# Nanobody variants against CRISPR-associated endoribonuclease Cas2

Target, bacterial Cas2: MAEKHWHLITYDVRDPKRLRKVARALEGYGTRIQYSVFRCRLDPRAMEKLHWELNKLMEAEDDLLVIPLCPGCAAKVPTHSSGDQSDWGQPPPTFQIL

Starting nanobody, numbered sequentially along the chain: QWQLVESGGGLVQAGGSLRLSCTASGFKSSILYYAWYRQTAGNEREWVAYIVGESFTEYAKSVKGRFTISRDNAKNTVYLQMNSLKPEDTAVYYCATGRYRIKTGLYRMYWGQGTPVTVSS

In silico complex, binder last:
């Protein structure tokens, strides 16, 4: 599926220089709405590219969260996250992704 | 060792109010979001609300306008203010958070033990 969907992306990056690089990368995909929160409209390909960029910039101690904002998804978040856009490395089965 | 501890549940008459609290401790890093879920006997847990970062909030349709989620980061605490309570709000309420590790691709949900809320007519 090639549709674009809104996502919230939030992070906790421990190093100030790395934090600035992560924020700059996200500015290429969306708009900051809070200190460490961006709102991004992404299709699956853009999501894969963003994930790859963040993986290169972030370290094991850093935290990331991606929350899809589709109209029905916020009200009922399935354990496998939304649709076929879940290839962003989100774990399916027993966990609930917001 | 991490903990999420809910409190503030109880018995209340329809139309009344309760404020739930959930305090987080023992997490190695900051908590990116909190969520509240609720569960009635024989049913799956139902999402109620979440707060992402400082102030981004969303609510289930059934509670929007009546419930308010907020957080106090100095206290590592999330709140759920429940107003205009109805008998159908009767449930065990759970506080939750999650973490995604981009380097391993693993995601984990963390759940509290729950606090029961009973709304009588």
């Amino acid at each position: 599926m090639a549709e674009k969907h809104w996502h919230l992306i939030t992070y906790d990056v421990r190093d100030p220089k790395r934090l600035r690089k992560v924020a700059r990368a996200l500015e290429g995909y969306g708009t900051r709405i809070q200190y460490s929160v961006f709102r991004c409209r992404l299709d699956p390909r853009a999501m894969e590219k963003l994930h790859w960029e963040l993986n290169k910039l972030m370290e094991a101690e850093d935290d990331l969260l991606v929350i899809p904002l589709c109209p029905g998804c916020a009200a009922k978040v399935p354990t496998h996250s939304s649709g076929d856009q879940s290839d962003w490395g989100q774990p399916p089965p027993t966990f609930q992704i917001l | 060792q991490w903990q999420l501890v809910e409190s503030g549940g109880g018995l209340v008459q329809a139309g009344g109010s309760l404020r739930l609290s959930c305090t987080a401790s023992g997490f190695k890093s900051s908590i990116l979001y909190y969520a509240w879920y609720r569960q009635t006997a024989g049913n799956e847990r139902e999402w109620v609300a979440y707060i992402v970062g400082e102030s981004f909030t969303e609510y289930a349709k059934s509670v929007k306008g009546r419930f308010t989620i907020s957080r106090d980061n100095a206290k590592n605490t999330v709140y759920l203010q429940m107003n205009s309570l109805k008998p159908e709000d009767t449930a065990v309420y759970y506080c939750a958070t999650g973490r995604y590790r981009i380097k391993t691709g693993l995601y984990r949900m963390y759940w509290g033990q729950g606090t029961p809320v009973t709304v009588s007519s």

All structures and outcomes here are computed predictions, with no binding measurements behind them.

## Round 1: S55Y

Tyrosine replaces the binder's CDR2 Ser55, whose backbone hydrogen-bonds to target Gln34. The variant scores about level with the starting design, which remains the current lead. Tyr55 keeps the bond and also rests against Gln34. A bond made by the backbone can plausibly tolerate quite different side chains.

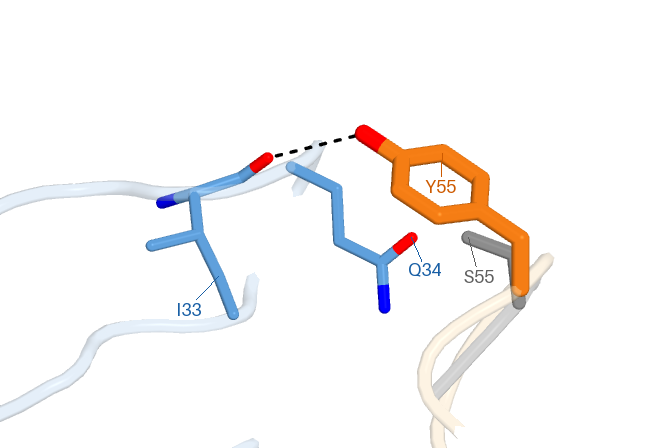
S55Y beside target Ile33 and Gln34, with the old side chain gray, the new one orange and target residues blue. Dashes in these pictures mark polar contacts in a single prediction; the text counts only contacts that most of the models share.

## Round 2: S30R+L106E

In CDR1, binder Ser30 hydrogen-bonds to target Asp12, while Leu106 in CDR3 has no lasting partner. The pair comes out ahead in the prediction and becomes the current lead.

In a shifted pose, Arg30 forms a salt bridge with Asp12 and bonds to the backbone of target Tyr11. Glu106 finds no steady contact, so the new charge pairing is the likelier cause, though neither swap is tested alone.

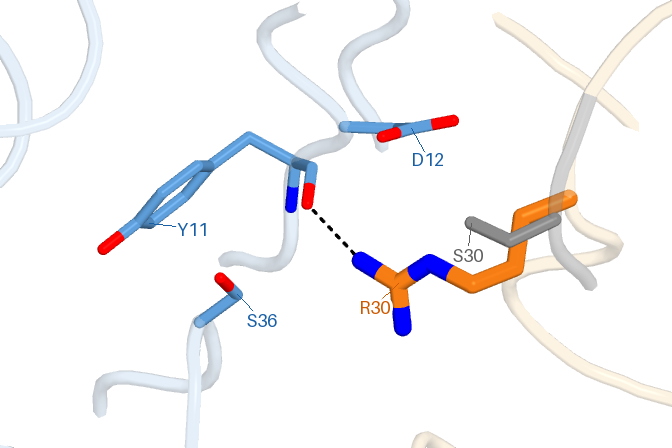
S30R with target Tyr11, Asp12 and Ser36.

## Round 3: K103Y

Binder Lys103, here changed to tyrosine, hydrogen-bonds to target Asn55 and Met58 and lies against Glu59 and Ala60. The swap scores far below the current lead. No reliable pose emerges, perhaps because a rigid ring cannot replace a flexible amine among backbone carbonyls.

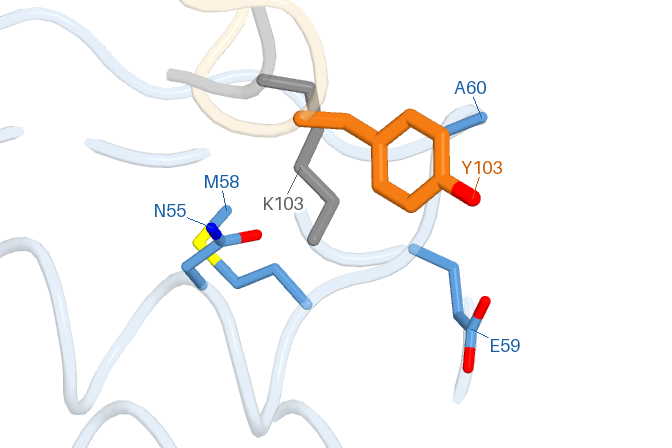
K103Y with target Asn55, Met58, Glu59 and Ala60.

## Round 4: F56H

Histidine replaces CDR2 Phe56, which covers target Leu8, Ile33 and Leu69. The variant comes out behind in the prediction. His56 reaches only Leu8, suggesting that a smaller, more polar ring suits this hydrophobic patch poorly.

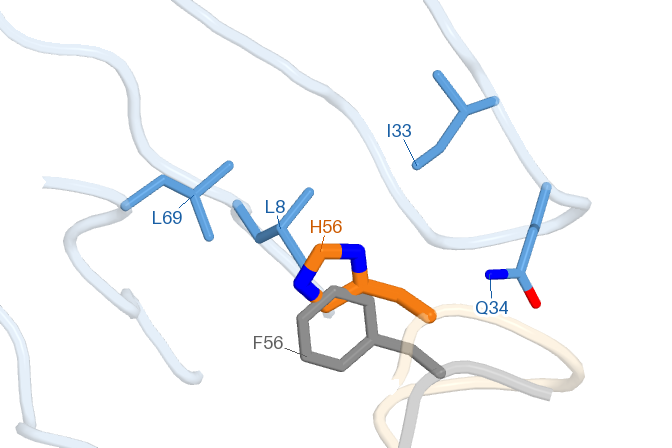
F56H with target Leu8, Ile33, Gln34 and Leu69.

## Round 5: R30F

Binder Arg30, the partner of target Asp12 and the Tyr11 backbone, becomes phenylalanine. This scores below the current lead. The pose moves, and Phe30 offers just a backbone bond to Asp12. Losing the salt bridge probably explains the drop, which supports a role for arginine in round 2.

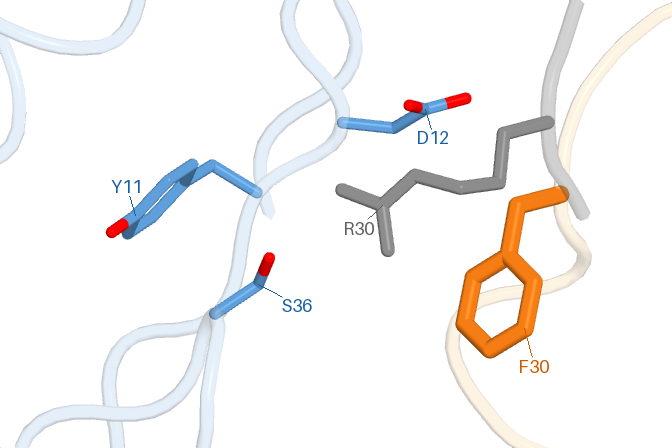
R30F with target Tyr11, Asp12 and Ser36.

## Round 6: R101N+I102E

In CDR3, Arg101 pairs with target Asp63 and bonds to the backbone from Ala60 to Asp62. Binder Ile102 nestles among target His51, Leu54, Asn55, Met58 and Leu64. Swapping both leaves the variant far behind in the prediction, with no dependable placement. Removing a positive charge beside an acidic loop could be responsible, as could putting a carboxylate into a largely hydrophobic pocket.

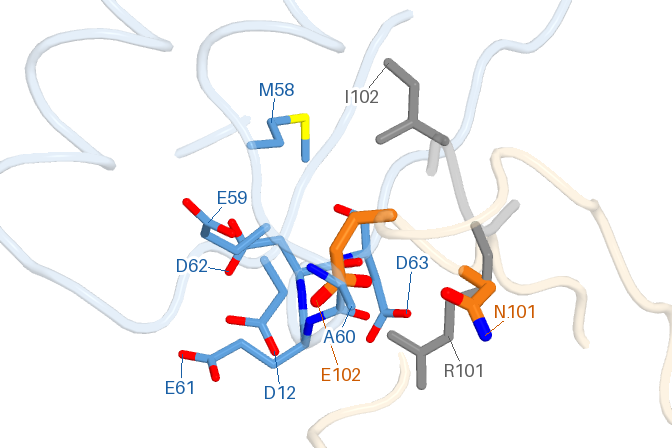
R101N+I102E laid onto the earlier pose, with target Asp12 and Met58 through Asp63.

## Round 7: L32R

Arginine takes the place of CDR1 Leu32, which sits on target Thr10, Tyr11, Asp63 and Leu65. It scores far below the current lead, and the complex becomes uncertain. Despite the acidic residues nearby, this strand surface may lack room for a long, charged side chain.

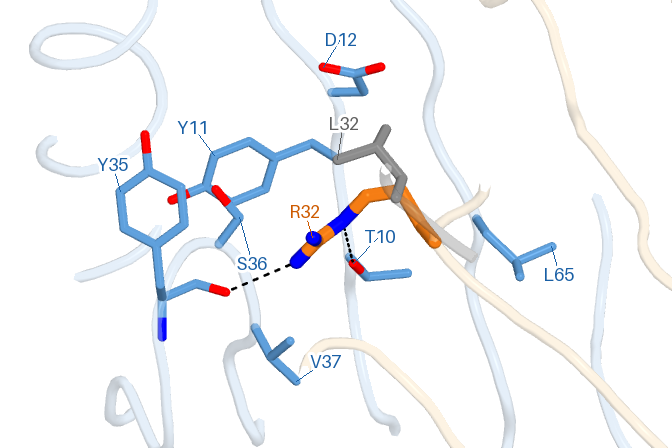
L32R with target Thr10, Tyr11, Asp12, Val37 and Leu65.

## Round 8: R101Y+K103L

Binder Arg101 and Lys103 together engage the target from Asn55 to Asp63, largely through its backbone. Their replacements come out far behind in the prediction and yield no trustworthy pose. Both swaps remove positively charged hydrogen-bond donors that this acidic stretch probably favors, but their effects cannot be separated.

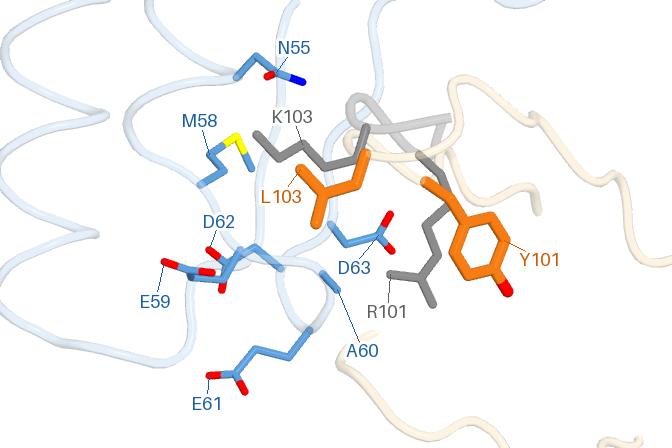
R101Y+K103L with target Asn55 and Met58 through Asp63.

## Round 9: Y100Q+I102L

Binder Tyr100 hydrogen-bonds to target His51 and pairs backbones with Leu64, while Ile102 fills the adjoining pocket. The double swap scores below the current lead.

Gln100 moves to target Leu65 and Val66, and Leu102 keeps Met58 and Leu64 but loses Leu54. Binder Arg101 also loses its salt bridge. Either swap may have unseated CDR3.

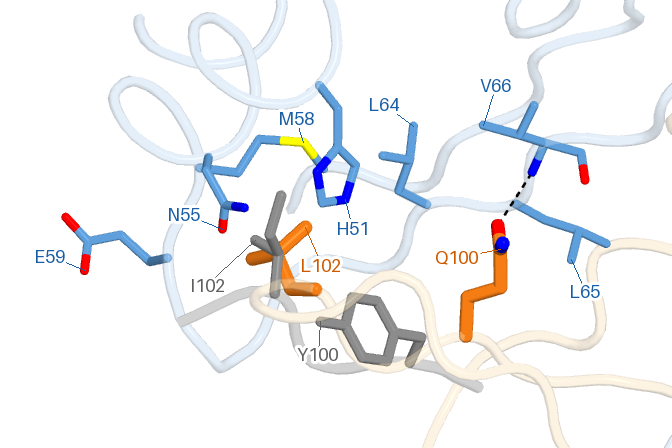
Y100Q+I102L with target His51, Asn55, Met58 and Leu64 through Val66.

## Round 10: S55G

Binder Ser55, bonded through its backbone to target Gln34, becomes glycine. In the prediction, this comes out behind. Gly55 only grazes Gln34 in a shifted pose, and binder Val52 loses its own bond to that residue. Since tyrosine is tolerated here, glycine's flexibility is the likely problem.

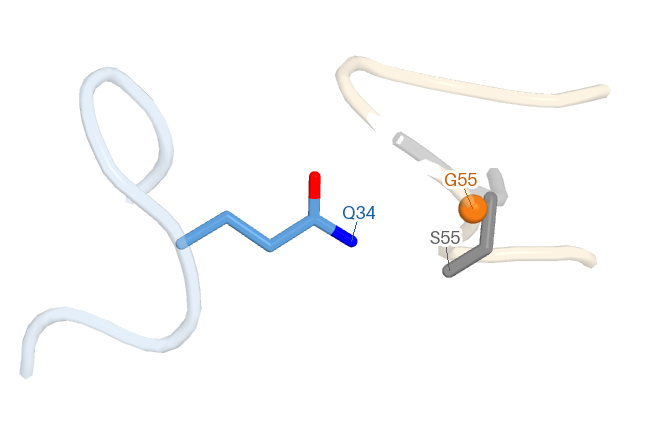
S55G with target Gln34.

## Round 11: R99F+Y100W

Binder Arg99 only brushes target Asp63 and Leu64, whereas Tyr100 engages His51 and Leu64. With both swapped, the design scores below the current lead.

Phe99 leans on Asp63, and Trp100 trades His51 for target Ile97 and Leu98. Binder Arg101 and Lys103 lose bonds to the target backbone as the pose shifts, which may outweigh the added packing.

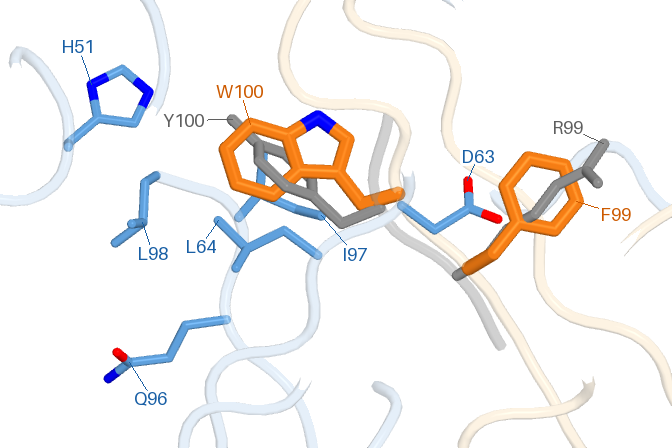
R99F+Y100W with target His51, Asp63, Leu64, Ile97 and Leu98, the old binder laid onto the new pose.

## Round 12: R99Y+I102M

These swaps alter binder Arg99, loosely touching target Asp63 and Leu64, and Ile102, wedged between the target helix and Leu64. The variant comes out far behind in the prediction, without a credible pose. Methionine may fit the pocket less well than branched isoleucine, though Tyr99 could also contribute.

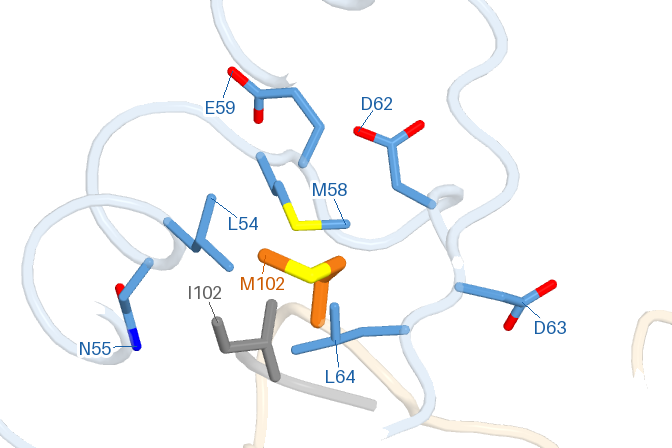
I102M laid onto the earlier pose, with target Leu54, Asn55, Met58 and Leu64.

## Round 13: F56T

Threonine replaces binder Phe56 over target Leu8, Ile33 and Leu69. The result scores below the current lead. Thr56 keeps Leu8 and hydrogen-bonds to target Gln34, but gives up the rest of the patch. As with histidine, lost hydrophobic coverage seems to be the cost.

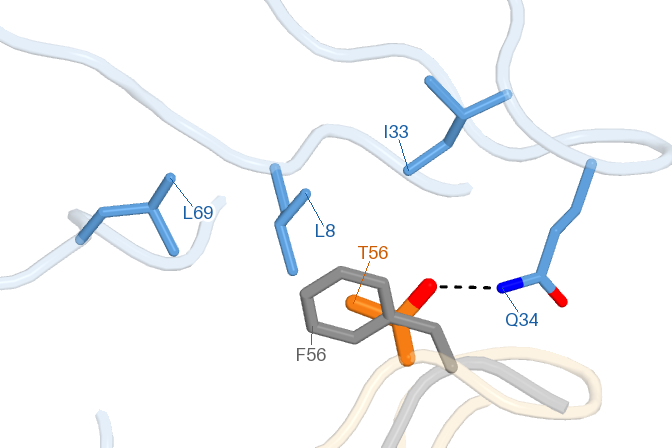
F56T with target Leu8, Ile33, Gln34 and Leu69.

## Round 14: G53N

CDR2 Gly53, in light contact with target Gln34 and Val37, becomes asparagine. The prediction puts this far behind, and the binder's placement is unresolved. Such sparse contacts do not explain the drop. The loop may need glycine's small size or unusual backbone angles.

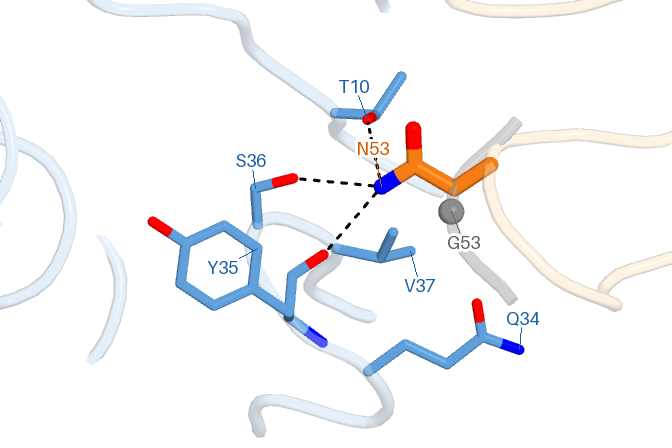
G53N with target Thr10 and Gln34 through Val37.

## Round 15: R101H+K103D

Binder Arg101 bridges to target Asp63 and bonds to the preceding loop, while Lys103 bonds to Asn55 and Met58. This pair of swaps scores below the current lead.

His101 has no stable contact, and Asp103 touches only target Ala60. Binder Arg99 picks up the Asp63 salt bridge, apparently too little to offset the lost hydrogen bonds and a negative charge beside an acidic loop.

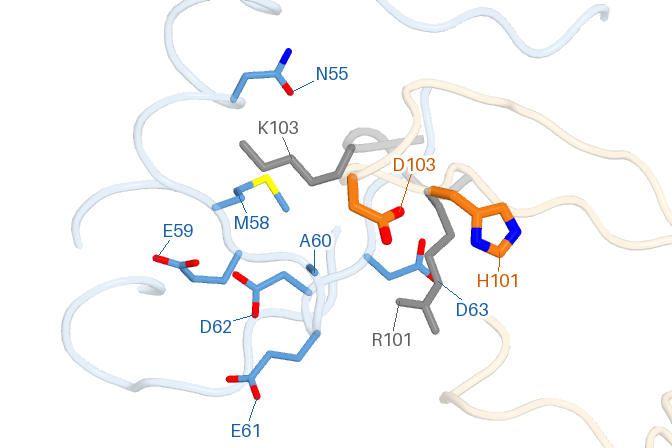
R101H+K103D with target Asn55 and Met58 through Asp63.

## Round 16: Y33L

Leucine replaces CDR1 Tyr33, which rests on target Leu65. The swap comes out ahead in the prediction and joins S30R+L106E in the current lead.

Leu33 reaches both Leu65 and Ile67 of the target, and the adjusted pose brings binder Met109 onto target Phe95. A smaller aliphatic side chain probably seats better on this hydrophobic strand.

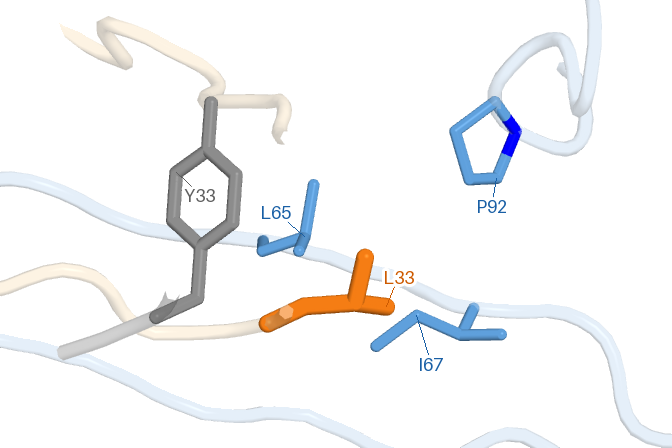
Y33L with target Leu65, Ile67 and Pro92.

## Round 17: G98A+Y107N

In CDR3, Gly98 scarcely meets target Leu65, and Tyr107 lies on target Pro92. The variant scores above the current lead, so both swaps carry forward.

Ala98 now contacts target Phe95, Asn107 meets Ile97, and the binder's framework Trp47 takes over Pro92. A closer fit to the target's C-terminal tail is a plausible reason, though neither swap can be credited alone.

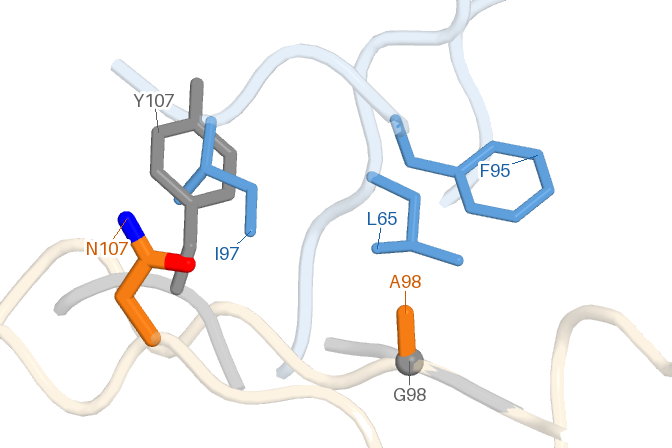
G98A+Y107N with target Leu65, Phe95 and Ile97, the old binder laid onto the new pose.

## Round 18: S29G+K103Q

Binder Ser29 hydrogen-bonds to target Asp63, while Lys103 bonds to the Asn55 backbone and lies along Glu59 and Ala60. Together the swaps come out behind in the prediction.

Gly29 loses the Asp63 bond, whereas Gln103 bonds to both Asn55 and Met58. The cost could lie in the missing serine hydroxyl, the missing lysine charge or both.

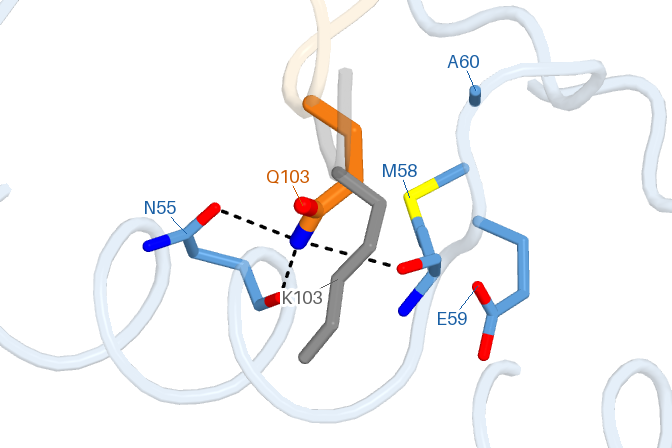
K103Q with target Asn55, Met58, Glu59 and Ala60.

## Round 19: E58Q+Y100S

Binder Glu58 skims target Cys73, and Tyr100 contacts target His51, Leu64, Ile97 and Leu98. The variant scores about even with the current lead, which is retained.

Gln58 makes no lasting contact. Ser100 keeps the backbone pairing with Leu64 and adds a side-chain bond to that backbone, suggesting that the ring is dispensable in this setting.

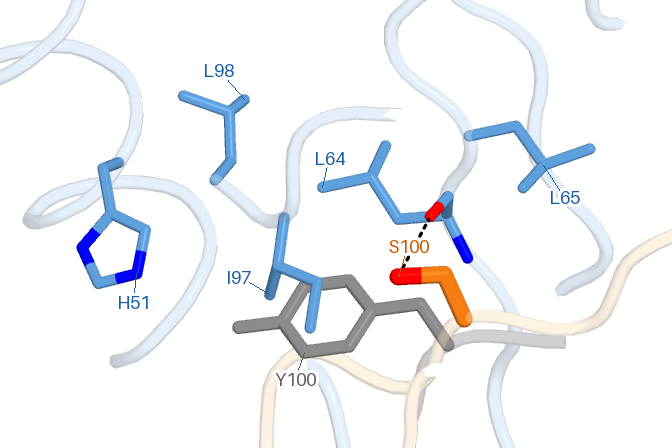
Y100S with target His51, Leu64, Leu65, Ile97 and Leu98.

## S30R+Y33L+G98A+L106E+Y107N

The best design overall is the round 17 variant, which comes out far ahead of the start in the prediction and has a confidently modelled interface.

Its sequence: QWQLVESGGGLVQAGGSLRLSCTASGFKSRILLYAWYRQTAGNEREWVAYIVGESFTEYAKSVKGRFTISRDNAKNTVYLQMNSLKPEDTAVYYCATARYRIKTGENRMYWGQGTPVTVSS

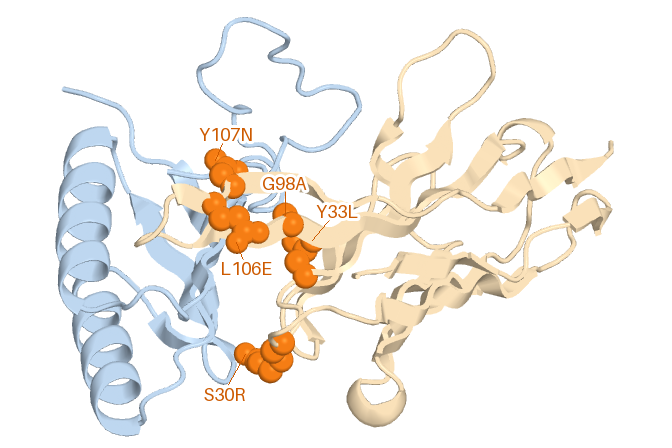
The final complex, with the target pale blue, the binder pale orange and side chains that differ from the start as orange spheres.

## What Cas2 wants from a binder

The predictions favor positive charge facing the target's acidic residues: binder Arg30 at Asp12, Arg101 at Asp63 and Lys103 beside Glu59. They also favor well-fitted hydrophobic side chains, with binder Leu32 and Leu33 on the strand surface around Leu65, and Phe56 over Leu8, Ile33 and Leu69. Binder Ile102 appears to suit the pocket between the helix and Leu64, and Ala98 with Asn107 the tail at Phe95 and Ile97, although these positions change only in pairs.

Backbone bonds from CDR2 to target Gln34, and from binder position 100 to target Leu64, look worth preserving, with some freedom of side chain at binder positions 55 and 100. On the binder, the predictions disfavor arginine at 32, asparagine at 53, glycine at 55, smaller polar residues at 56, and swaps that strip the positive charge from 30, 101 or 103.